# Nanobody variants against a bacterial PF04002 protein

The target was a bacterial protein of the PF04002 family, and the sequence used may represent a single domain.

Target sequence: MFMVLYLDNQHRLLESETLFAGSVNHVQVHSREVVKSALRFNAAAVVLAHNHPSGDPEPSQCDRNITGRLKEALELVDVKTLDHLVVGRDGIVSFAERGWL

Its binding site consisted mainly of hydrophobic strand residues, bordered by loops, a short stretch of helix and several charged side chains. The binder was a 122-residue nanobody.

Starting sequence: EVQLVESGGGLVQPGGSLTLSCAASGFTYDLDTMAWYRQAPGKKRELVAGIILGWIPFYMDSVKGRFTISRDNAKNSVYLQMNSLRAEDTAVYYCARRLIGQMYDDEGYLSWGQGTLVTVSS

Predicted structure:
Amino acid sequence: MFMVLYLDNQHRLLESETLFAGSVNHVQVHSREVVKSALRFNAAAVVLAHNHPSGDPEPSQCDRNITGRLKEALELVDVKTLDHLVVGRDGIVSFAERGWL
Amino acid sequence: EVQLVESGGGLVQPGGSLTLSCAASGFTYDLDTMAWYRQAPGKKRELVAGIILGWIPFYMDSVKGRFTISRDNAKNSVYLQMNSLRAEDTAVYYCARRLIGQMYDDEGYLSWGQGTLVTVSS
């Protein structure tokens, strides 16, 4: 499951949206759809969240690539990507803590 | 200083219910994830449930449908309602707070409570 949390300028949740609910090795996330939703909800920022079916919270290179693409697209419309959280069986990994954002 | 104080643990029979509470202090914003972890004797600590930004709950498969997490922002408290308890739910339950975003400072990004014991005995 891959979710986007849309936030206002006060970092209050405006809406949440599940982009992908299945489990596959390759998840295609369309940045244009996220940008459309961010504008529709009048978001100032987003937080990304997803889980791995394996239970291992360590982000993949695919996770890092998707995050970078979304961040770049959202920056063009003045929407900040605050963090990406990967939820696993034994913990949560934060992209911001890793310095990747 | 961030402080997290758990309460509500105790002894219950299988099938019973408990509500755990986590009172939080030492911060003024809710740009965080609050979560419950548990550690059974001889086992590694495991994530149970959490609540992102005080609004979006998530649950591990082992507790989904039985446990409910909620947050009261006015009281700065997080609750874990545990129903249909089983012997395997016996553990020390810990409340944790994780900061979200870019500004992890010297106060740290992850804070833990001291834990509250839940015993489910037949």

Numbering runs sequentially along each chain and follows no antibody scheme. All structures and changes in binding were computed, and none was checked by experiment.

At the start, the binder's CDR1 loop lay against target His11, CDR2 covered target Leu5, Leu7, Leu13, Val87 and Ile92, and CDR3 reached target residues including Asp83, Leu85 and Glu97. Each design was built from and compared with the best one so far, called the reference. All mutations were in the binder.

## 1. Gln102 to Asp

Against the starting reference, Gln102 to Asp likely lost on binding. In CDR3, Gln102 had hydrogen-bonded to the backbone of target Leu101. The variant could not be placed reliably, so any explanation is tentative, but aspartate lacks glutamine's donor group and would bring negative charge toward an acidic part of the site. Gln102 stayed.

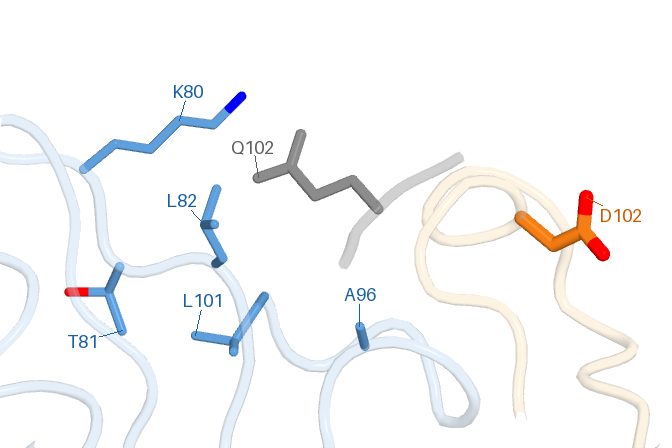
Gln102 to Asp, overlaid on the earlier pose, with the old side chain gray, the new one orange and target residues, including Leu82, Ala96 and Leu101, blue. Dashes in these pictures mark polar contacts in a single prediction; the text counts only contacts that most of the models share.

## 2. Thr33 to Val

With Thr33 to Val, the binder's affinity was predicted to rise sharply. Both side chains at this CDR1 position only grazed target Leu85 and Ile92, and binder Phe58 lost its contact with target Ile92, so the contacts did not explain the gain. Valine replaces threonine's hydroxyl with a methyl group, which may suit these hydrophobic surroundings at almost no change in size. This design became the reference.

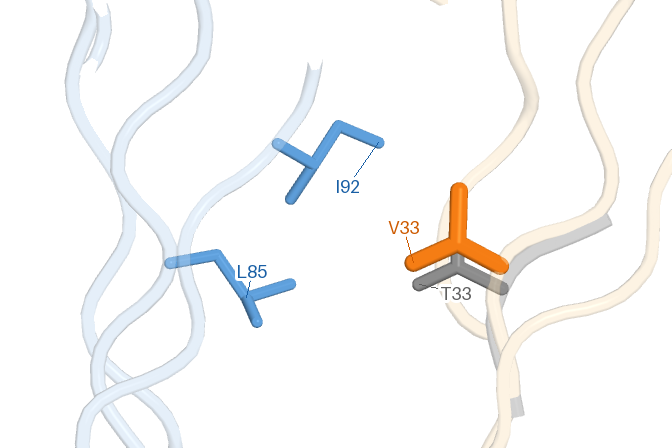
Thr33 to Val beside target Leu85 and Ile92.

## 3. Ile56 to Phe and Ile100 to Leu

Predicted binding after Ile56 to Phe and Ile100 to Leu was far worse than that of the reference. In CDR2, Ile56 had touched target Met3 and Leu13, whereas phenylalanine reached only Met3. In CDR3, Leu100 retained target Asp83 and Leu85 but lost Val47. New contacts from binder Leu31 to target Leu82 and binder Ile52 to target Leu85 did not compensate. Both replacements were hydrophobic, suggesting a problem of shape, though neither could be singled out. Both were dropped.

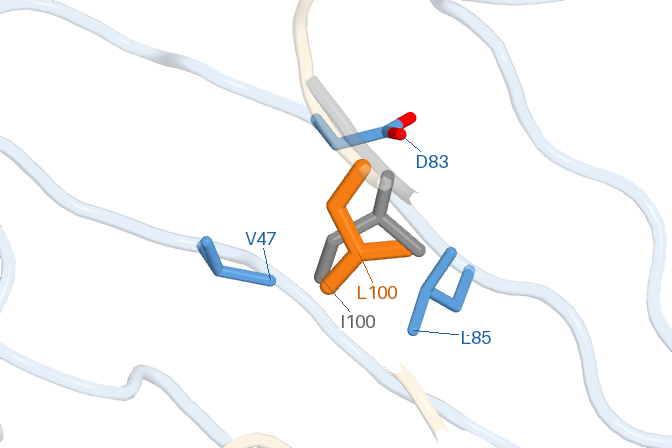
Ile100 to Leu among target Val47, Asp83 and Leu85.

## 4. Met103 to Thr

Relative to the reference, Met103 to Thr seemed to leave modelled complex formation unaffected. Methionine at this CDR3 position had made no lasting contact, while threonine rested against target Ala96. The added contact brought no evident benefit, and the reference was unchanged.

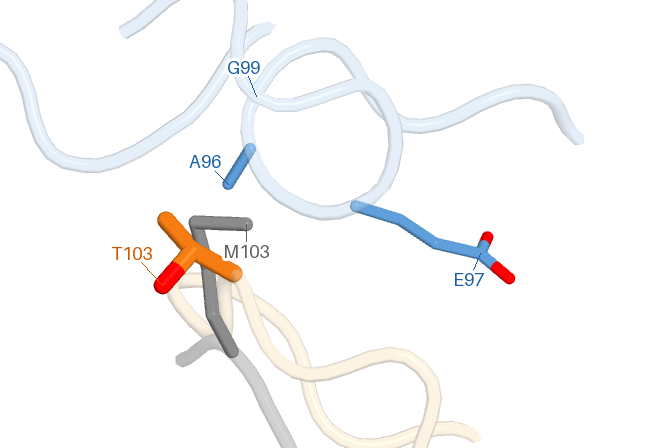
Met103 to Thr near target Ala96, Glu97 and Gly99.

## 5. Ile56 to Val

Ile56 to Val was predicted to tie with the reference on binding. The shorter side chain stayed on target Met3 and exchanged target Leu13 for Leu5. Valine is also branched and nonpolar, so it probably served this hydrophobic patch about equally well. Ile56 was retained.

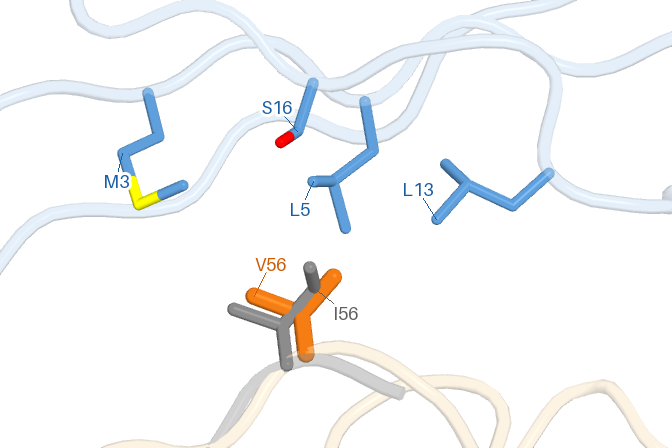
Ile56 to Val with target Met3, Leu5, Leu13 and Ser16.

## 6. Gly101 to His

For a binder carrying Gly101 to His, affinity was expected to fall steeply. The backbone of Gly101, in CDR3, had hydrogen-bonded to target Asp83, and the variant gave no dependable model of the complex. A side chain here might crowd the target or prevent a backbone shape that glycine adopts easily. The mutation was discarded.

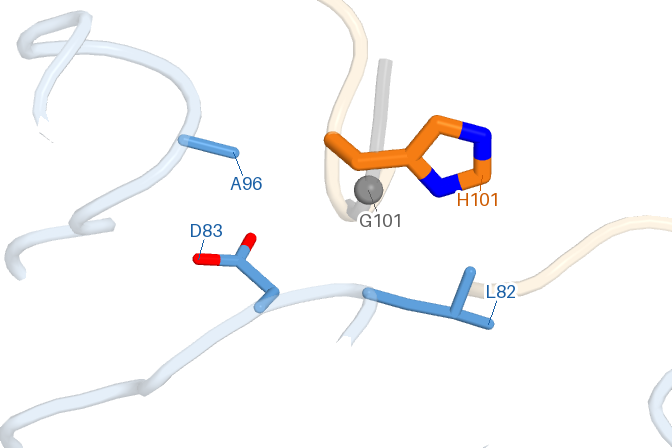
Gly101 to His near target Leu82, Asp83 and Ala96.

## 7. Trp55 to Val

Computed binding after Trp55 to Val was better than that of the reference. Either residue at this CDR2 position lay against target Leu13, so that contact did not require a large ring. Elsewhere, binder framework Tyr37 gained contact with target Gly91, while binder Leu53 left target Leu5. The smaller side chain may have let the nanobody settle differently. The new reference carried Val33 and Val55.

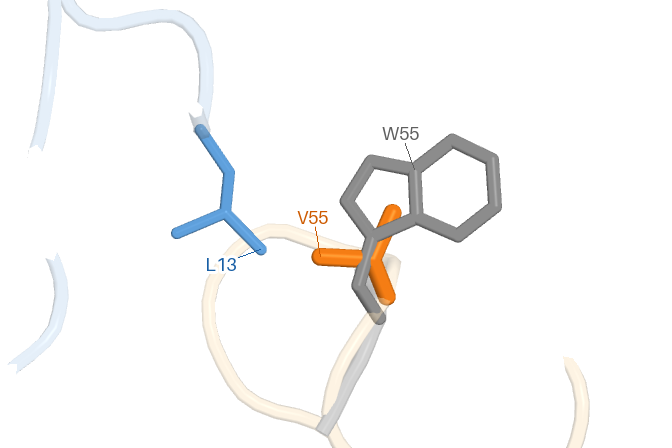
Trp55 to Val beside target Leu13.

## 8. Tyr109 to Glu

In the predictions, Tyr109 to Glu seemed neither to favor nor to disfavor complex formation. The CDR3 tyrosine had leaned on target Glu97, whereas glutamate found no steady partner. A new backbone-to-backbone hydrogen bond between binder Gln102 and target Glu97 may have offset the loss. The reference kept Tyr109.

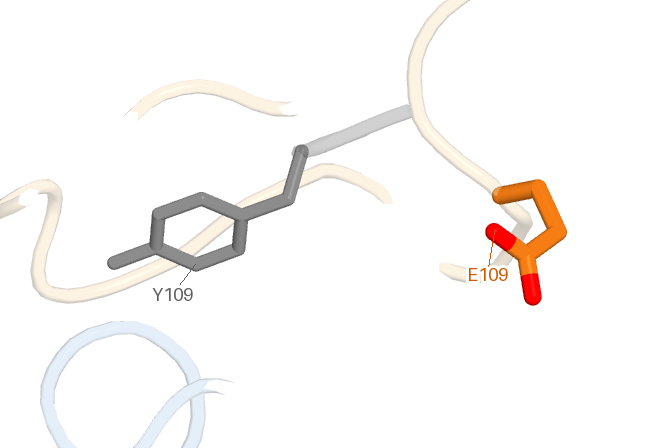
Tyr109 to Glu, with the old binder overlaid on the new pose and no target residue near enough to draw.

## 9. Val55 to Gly and Ile56 to Ser

Against the reference, Val55 to Gly with Ile56 to Ser lost on predicted binding. Gly55 only brushed target Leu13, and Ser56 met target Leu5 in place of Met3 and Leu13. Binder Leu31 gained target Leu82, and binder Ile52 gained target Leu5 and Leu85. Removing two adjacent nonpolar side chains plausibly left the hydrophobic patch less well covered, but their separate effects were unresolved. Neither mutation was kept.

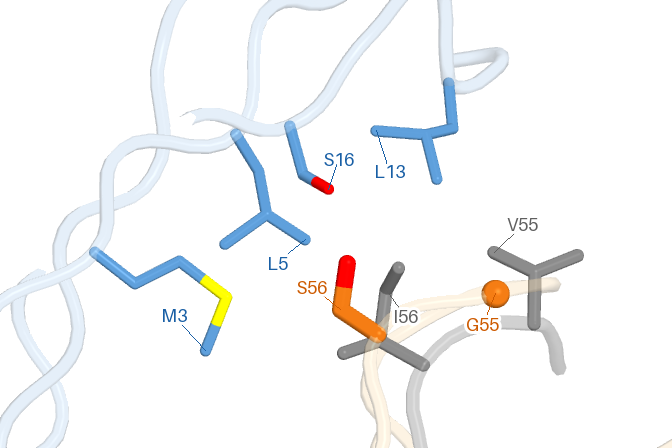
Val55 to Gly and Ile56 to Ser with target Met3, Leu5, Leu13 and Ser16.

## 10. Val33 to Trp and Gly101 to Leu

With Val33 to Trp and Gly101 to Leu, affinity was predicted to drop greatly. Val33 had sat just within reach of target Leu85 and Ile92, and Gly101 had bonded through its backbone to target Asp83. No trustworthy arrangement emerged for the variant. Added bulk at either position could have obstructed the approach, and the pair was rejected.

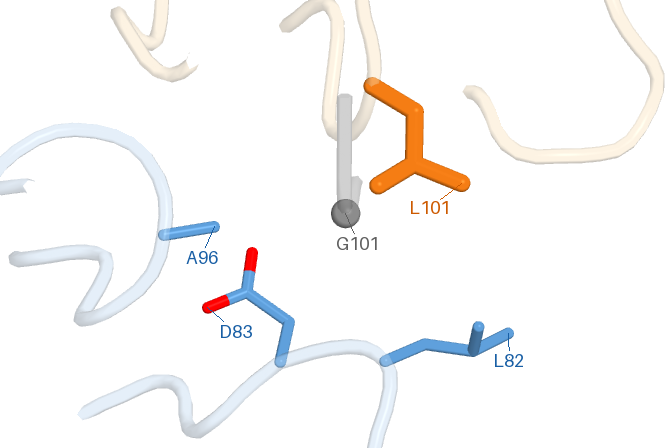
Gly101 to Leu, overlaid on the earlier pose, near target Leu82, Asp83 and Ala96.

## 11. Arg98 to Glu

Modelled binding after Arg98 to Glu was on par with that of the reference. In CDR3, Arg98 had lain against target Ile92, hydrogen-bonded to its backbone and formed a salt bridge with target Glu97. Glutamate kept only the packing. Binder Val33 gained target Ile92 and binder Gln102 made a backbone hydrogen bond with target Glu97, while binder Leu47 lost target Gly91. A tie despite charge reversal suggested that the salt bridge was dispensable or compensated. The reference stood.

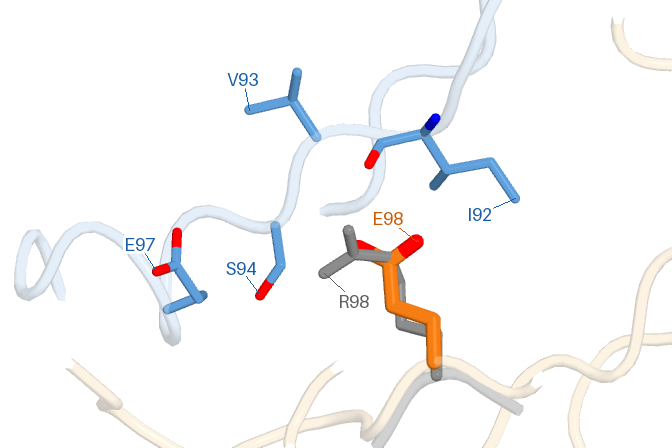
Arg98 to Glu with target Ile92, Val93, Ser94 and Glu97.

## 12. Ile56 to Ala and Phe58 to Ile

Relative to the reference, Ile56 to Ala with Phe58 to Ile was computed to disfavor complex formation. Ala56 touched target Leu5 instead of Met3 and Leu13, while Ile58, also in CDR2, stayed on target Val87. Binder Tyr37 and Leu47 both left target Gly91, although Leu47 gained target Ile92 and binder Ile52 gained target Leu5 and Leu85. Reduced hydrophobic bulk may have cost more than this rearrangement returned. Both mutations were set aside.

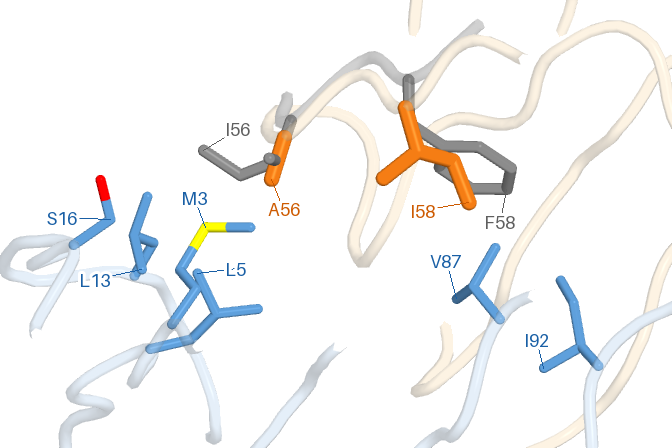
Ile56 to Ala and Phe58 to Ile with target residues including Met3, Leu5, Leu13, Val87 and Ile92.

## 13. Ile52 to Gly

Ile52 to Gly lost heavily to the reference on predicted binding. This CDR2 isoleucine had made only glancing contact with target Leu5, too little to explain the result, and the variant's placement was uncertain. Ile52 may support the shape of its loop, which glycine would loosen. It was retained.

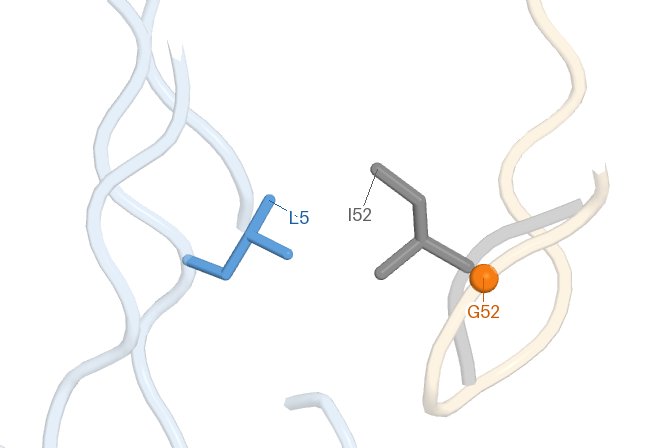
Ile52 to Gly, overlaid on the earlier pose, beside target Leu5.

## 14. Leu31 to Tyr and Ile100 to Tyr

For a binder carrying Leu31 to Tyr and Ile100 to Tyr, a large fall in affinity was expected. Leu31 in CDR1 had rested on target His11, and Ile100 on target Val47, Asp83 and Leu85. The new contacts could not be assigned with confidence. One or both tyrosines may have been too large or polar for the available space, and neither went forward.

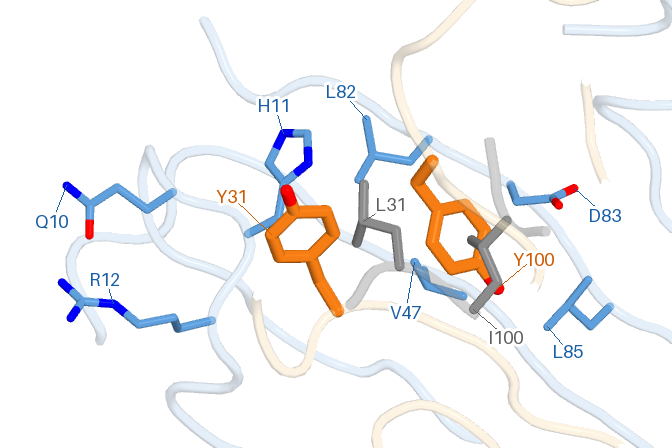
Leu31 to Tyr and Ile100 to Tyr with target residues including His11, Val47, Asp83 and Leu85.

## 15. Val33 to Gln and Tyr109 to His

Predicted binding after Val33 to Gln and Tyr109 to His was much worse than that of the reference. Val33 had bordered target Leu85 and Ile92, and Tyr109 had touched target Glu97, but the variant had no reliable binding geometry. Since position 109 had tolerated glutamate, a longer, polar residue at 33 was the likelier cause, although histidine was not tested alone. The pair was dropped.

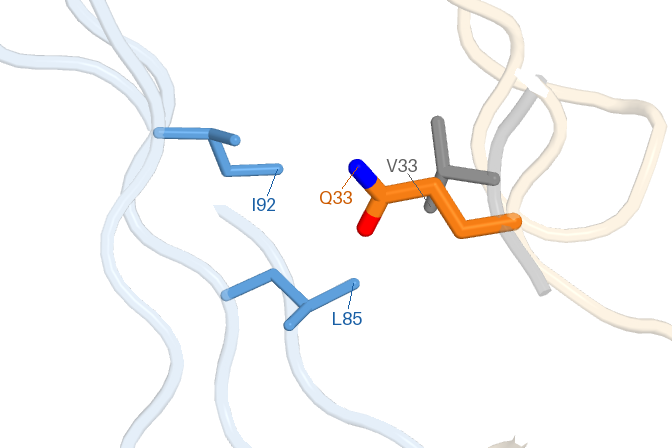
Val33 to Gln beside target Leu85 and Ile92.

## 16. Gly101 to Phe

Relative to the reference, Gly101 to Phe seemed to strongly disfavor modelled complex formation. The model was too uncertain to show whether the backbone hydrogen bond to target Asp83 survived. As with histidine, the result suggested that there was no room for a bulky side chain. Gly101 remained.

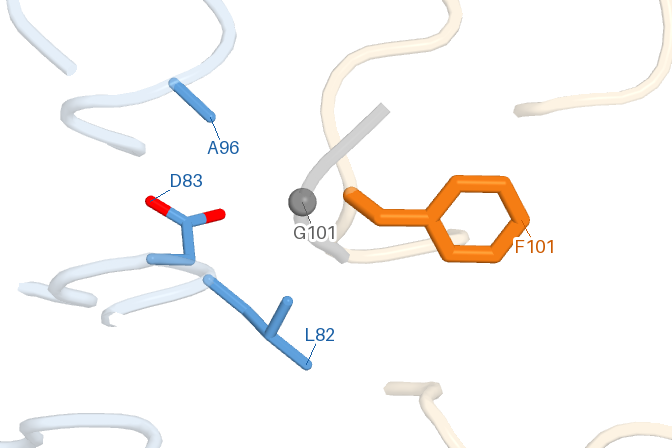
Gly101 to Phe near target Leu82, Asp83 and Ala96.

## 17. Arg98 to Lys and Met103 to Thr

Against the reference, Arg98 to Lys with Met103 to Thr was predicted to win on binding. Lysine preserved the packing against target Ile92 and the salt bridge to target Glu97, but not the hydrogen bond to the Ile92 backbone. Neither residue at 103 made a persistent contact. Binder Val33 gained target Ile92, while binder Ile100 lost target Val47 and Asp83, so the contacts offered no clear explanation. Met103 to Thr alone had tied on an earlier reference, which pointed tentatively to lysine or the combination. Both were kept.

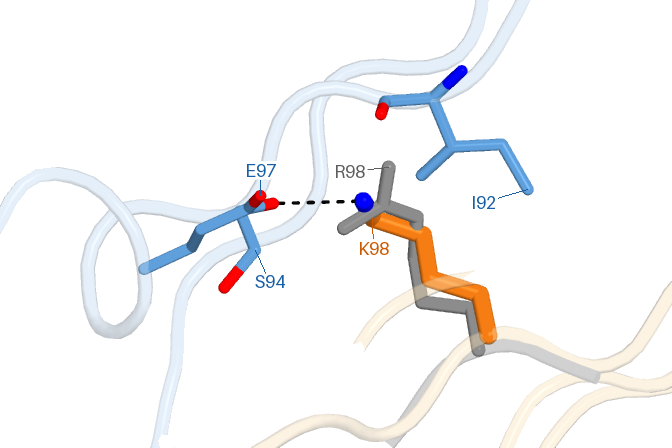
Arg98 to Lys with target Ile92, Ser94 and Glu97.

## What the target wants from a binder

Design 17 was the best overall, with far better predicted binding than the start. It combined Thr33 to Val, Trp55 to Val, Arg98 to Lys and Met103 to Thr, and its interface was modelled with confidence.

Final sequence: EVQLVESGGGLVQPGGSLTLSCAASGFTYDLDVMAWYRQAPGKKRELVAGIILGVIPFYMDSVKGRFTISRDNAKNSVYLQMNSLRAEDTAVYYCARKLIGQTYDDEGYLSWGQGTLVTVSS

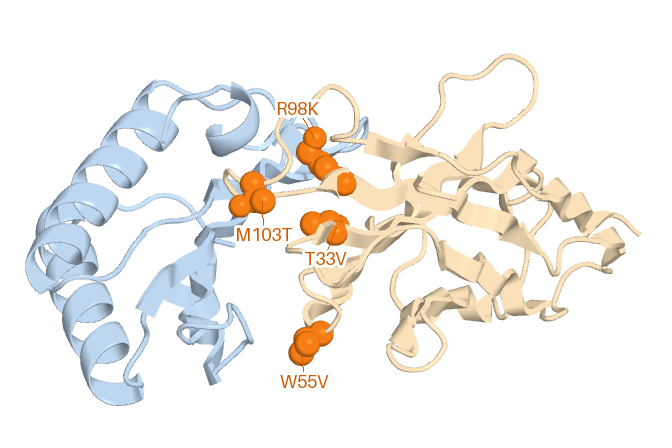
The whole final complex, with the target pale blue, the binder pale orange and side chains that differ from the start as orange spheres.

The predictions favored closely fitting, nonpolar side chains across the target's hydrophobic face. The clearest preferences were valine at binder position 33, against target Ile92, and at 55, against target Leu13. Isoleucine or valine served at 56, on target Met3, and Ile52 mattered despite its modest contact with target Leu5. Binder Leu31, Phe58 and Ile100 covered target His11, Val87 and Leu85 respectively, though their replacements were tested only in pairs.

In CDR3, the predictions favored Gly101, with its backbone bonded to target Asp83, and glutamine over aspartate at 102. Positions 98, 103 and 109 were more permissive, with Lys98 and Thr103 the best combination tried. They argued most directly against bulk at 101 and glycine at 52. Paired mutations also cautioned against large or polar residues at 33 and against stripping hydrophobic side chains from positions 55, 56 and 58.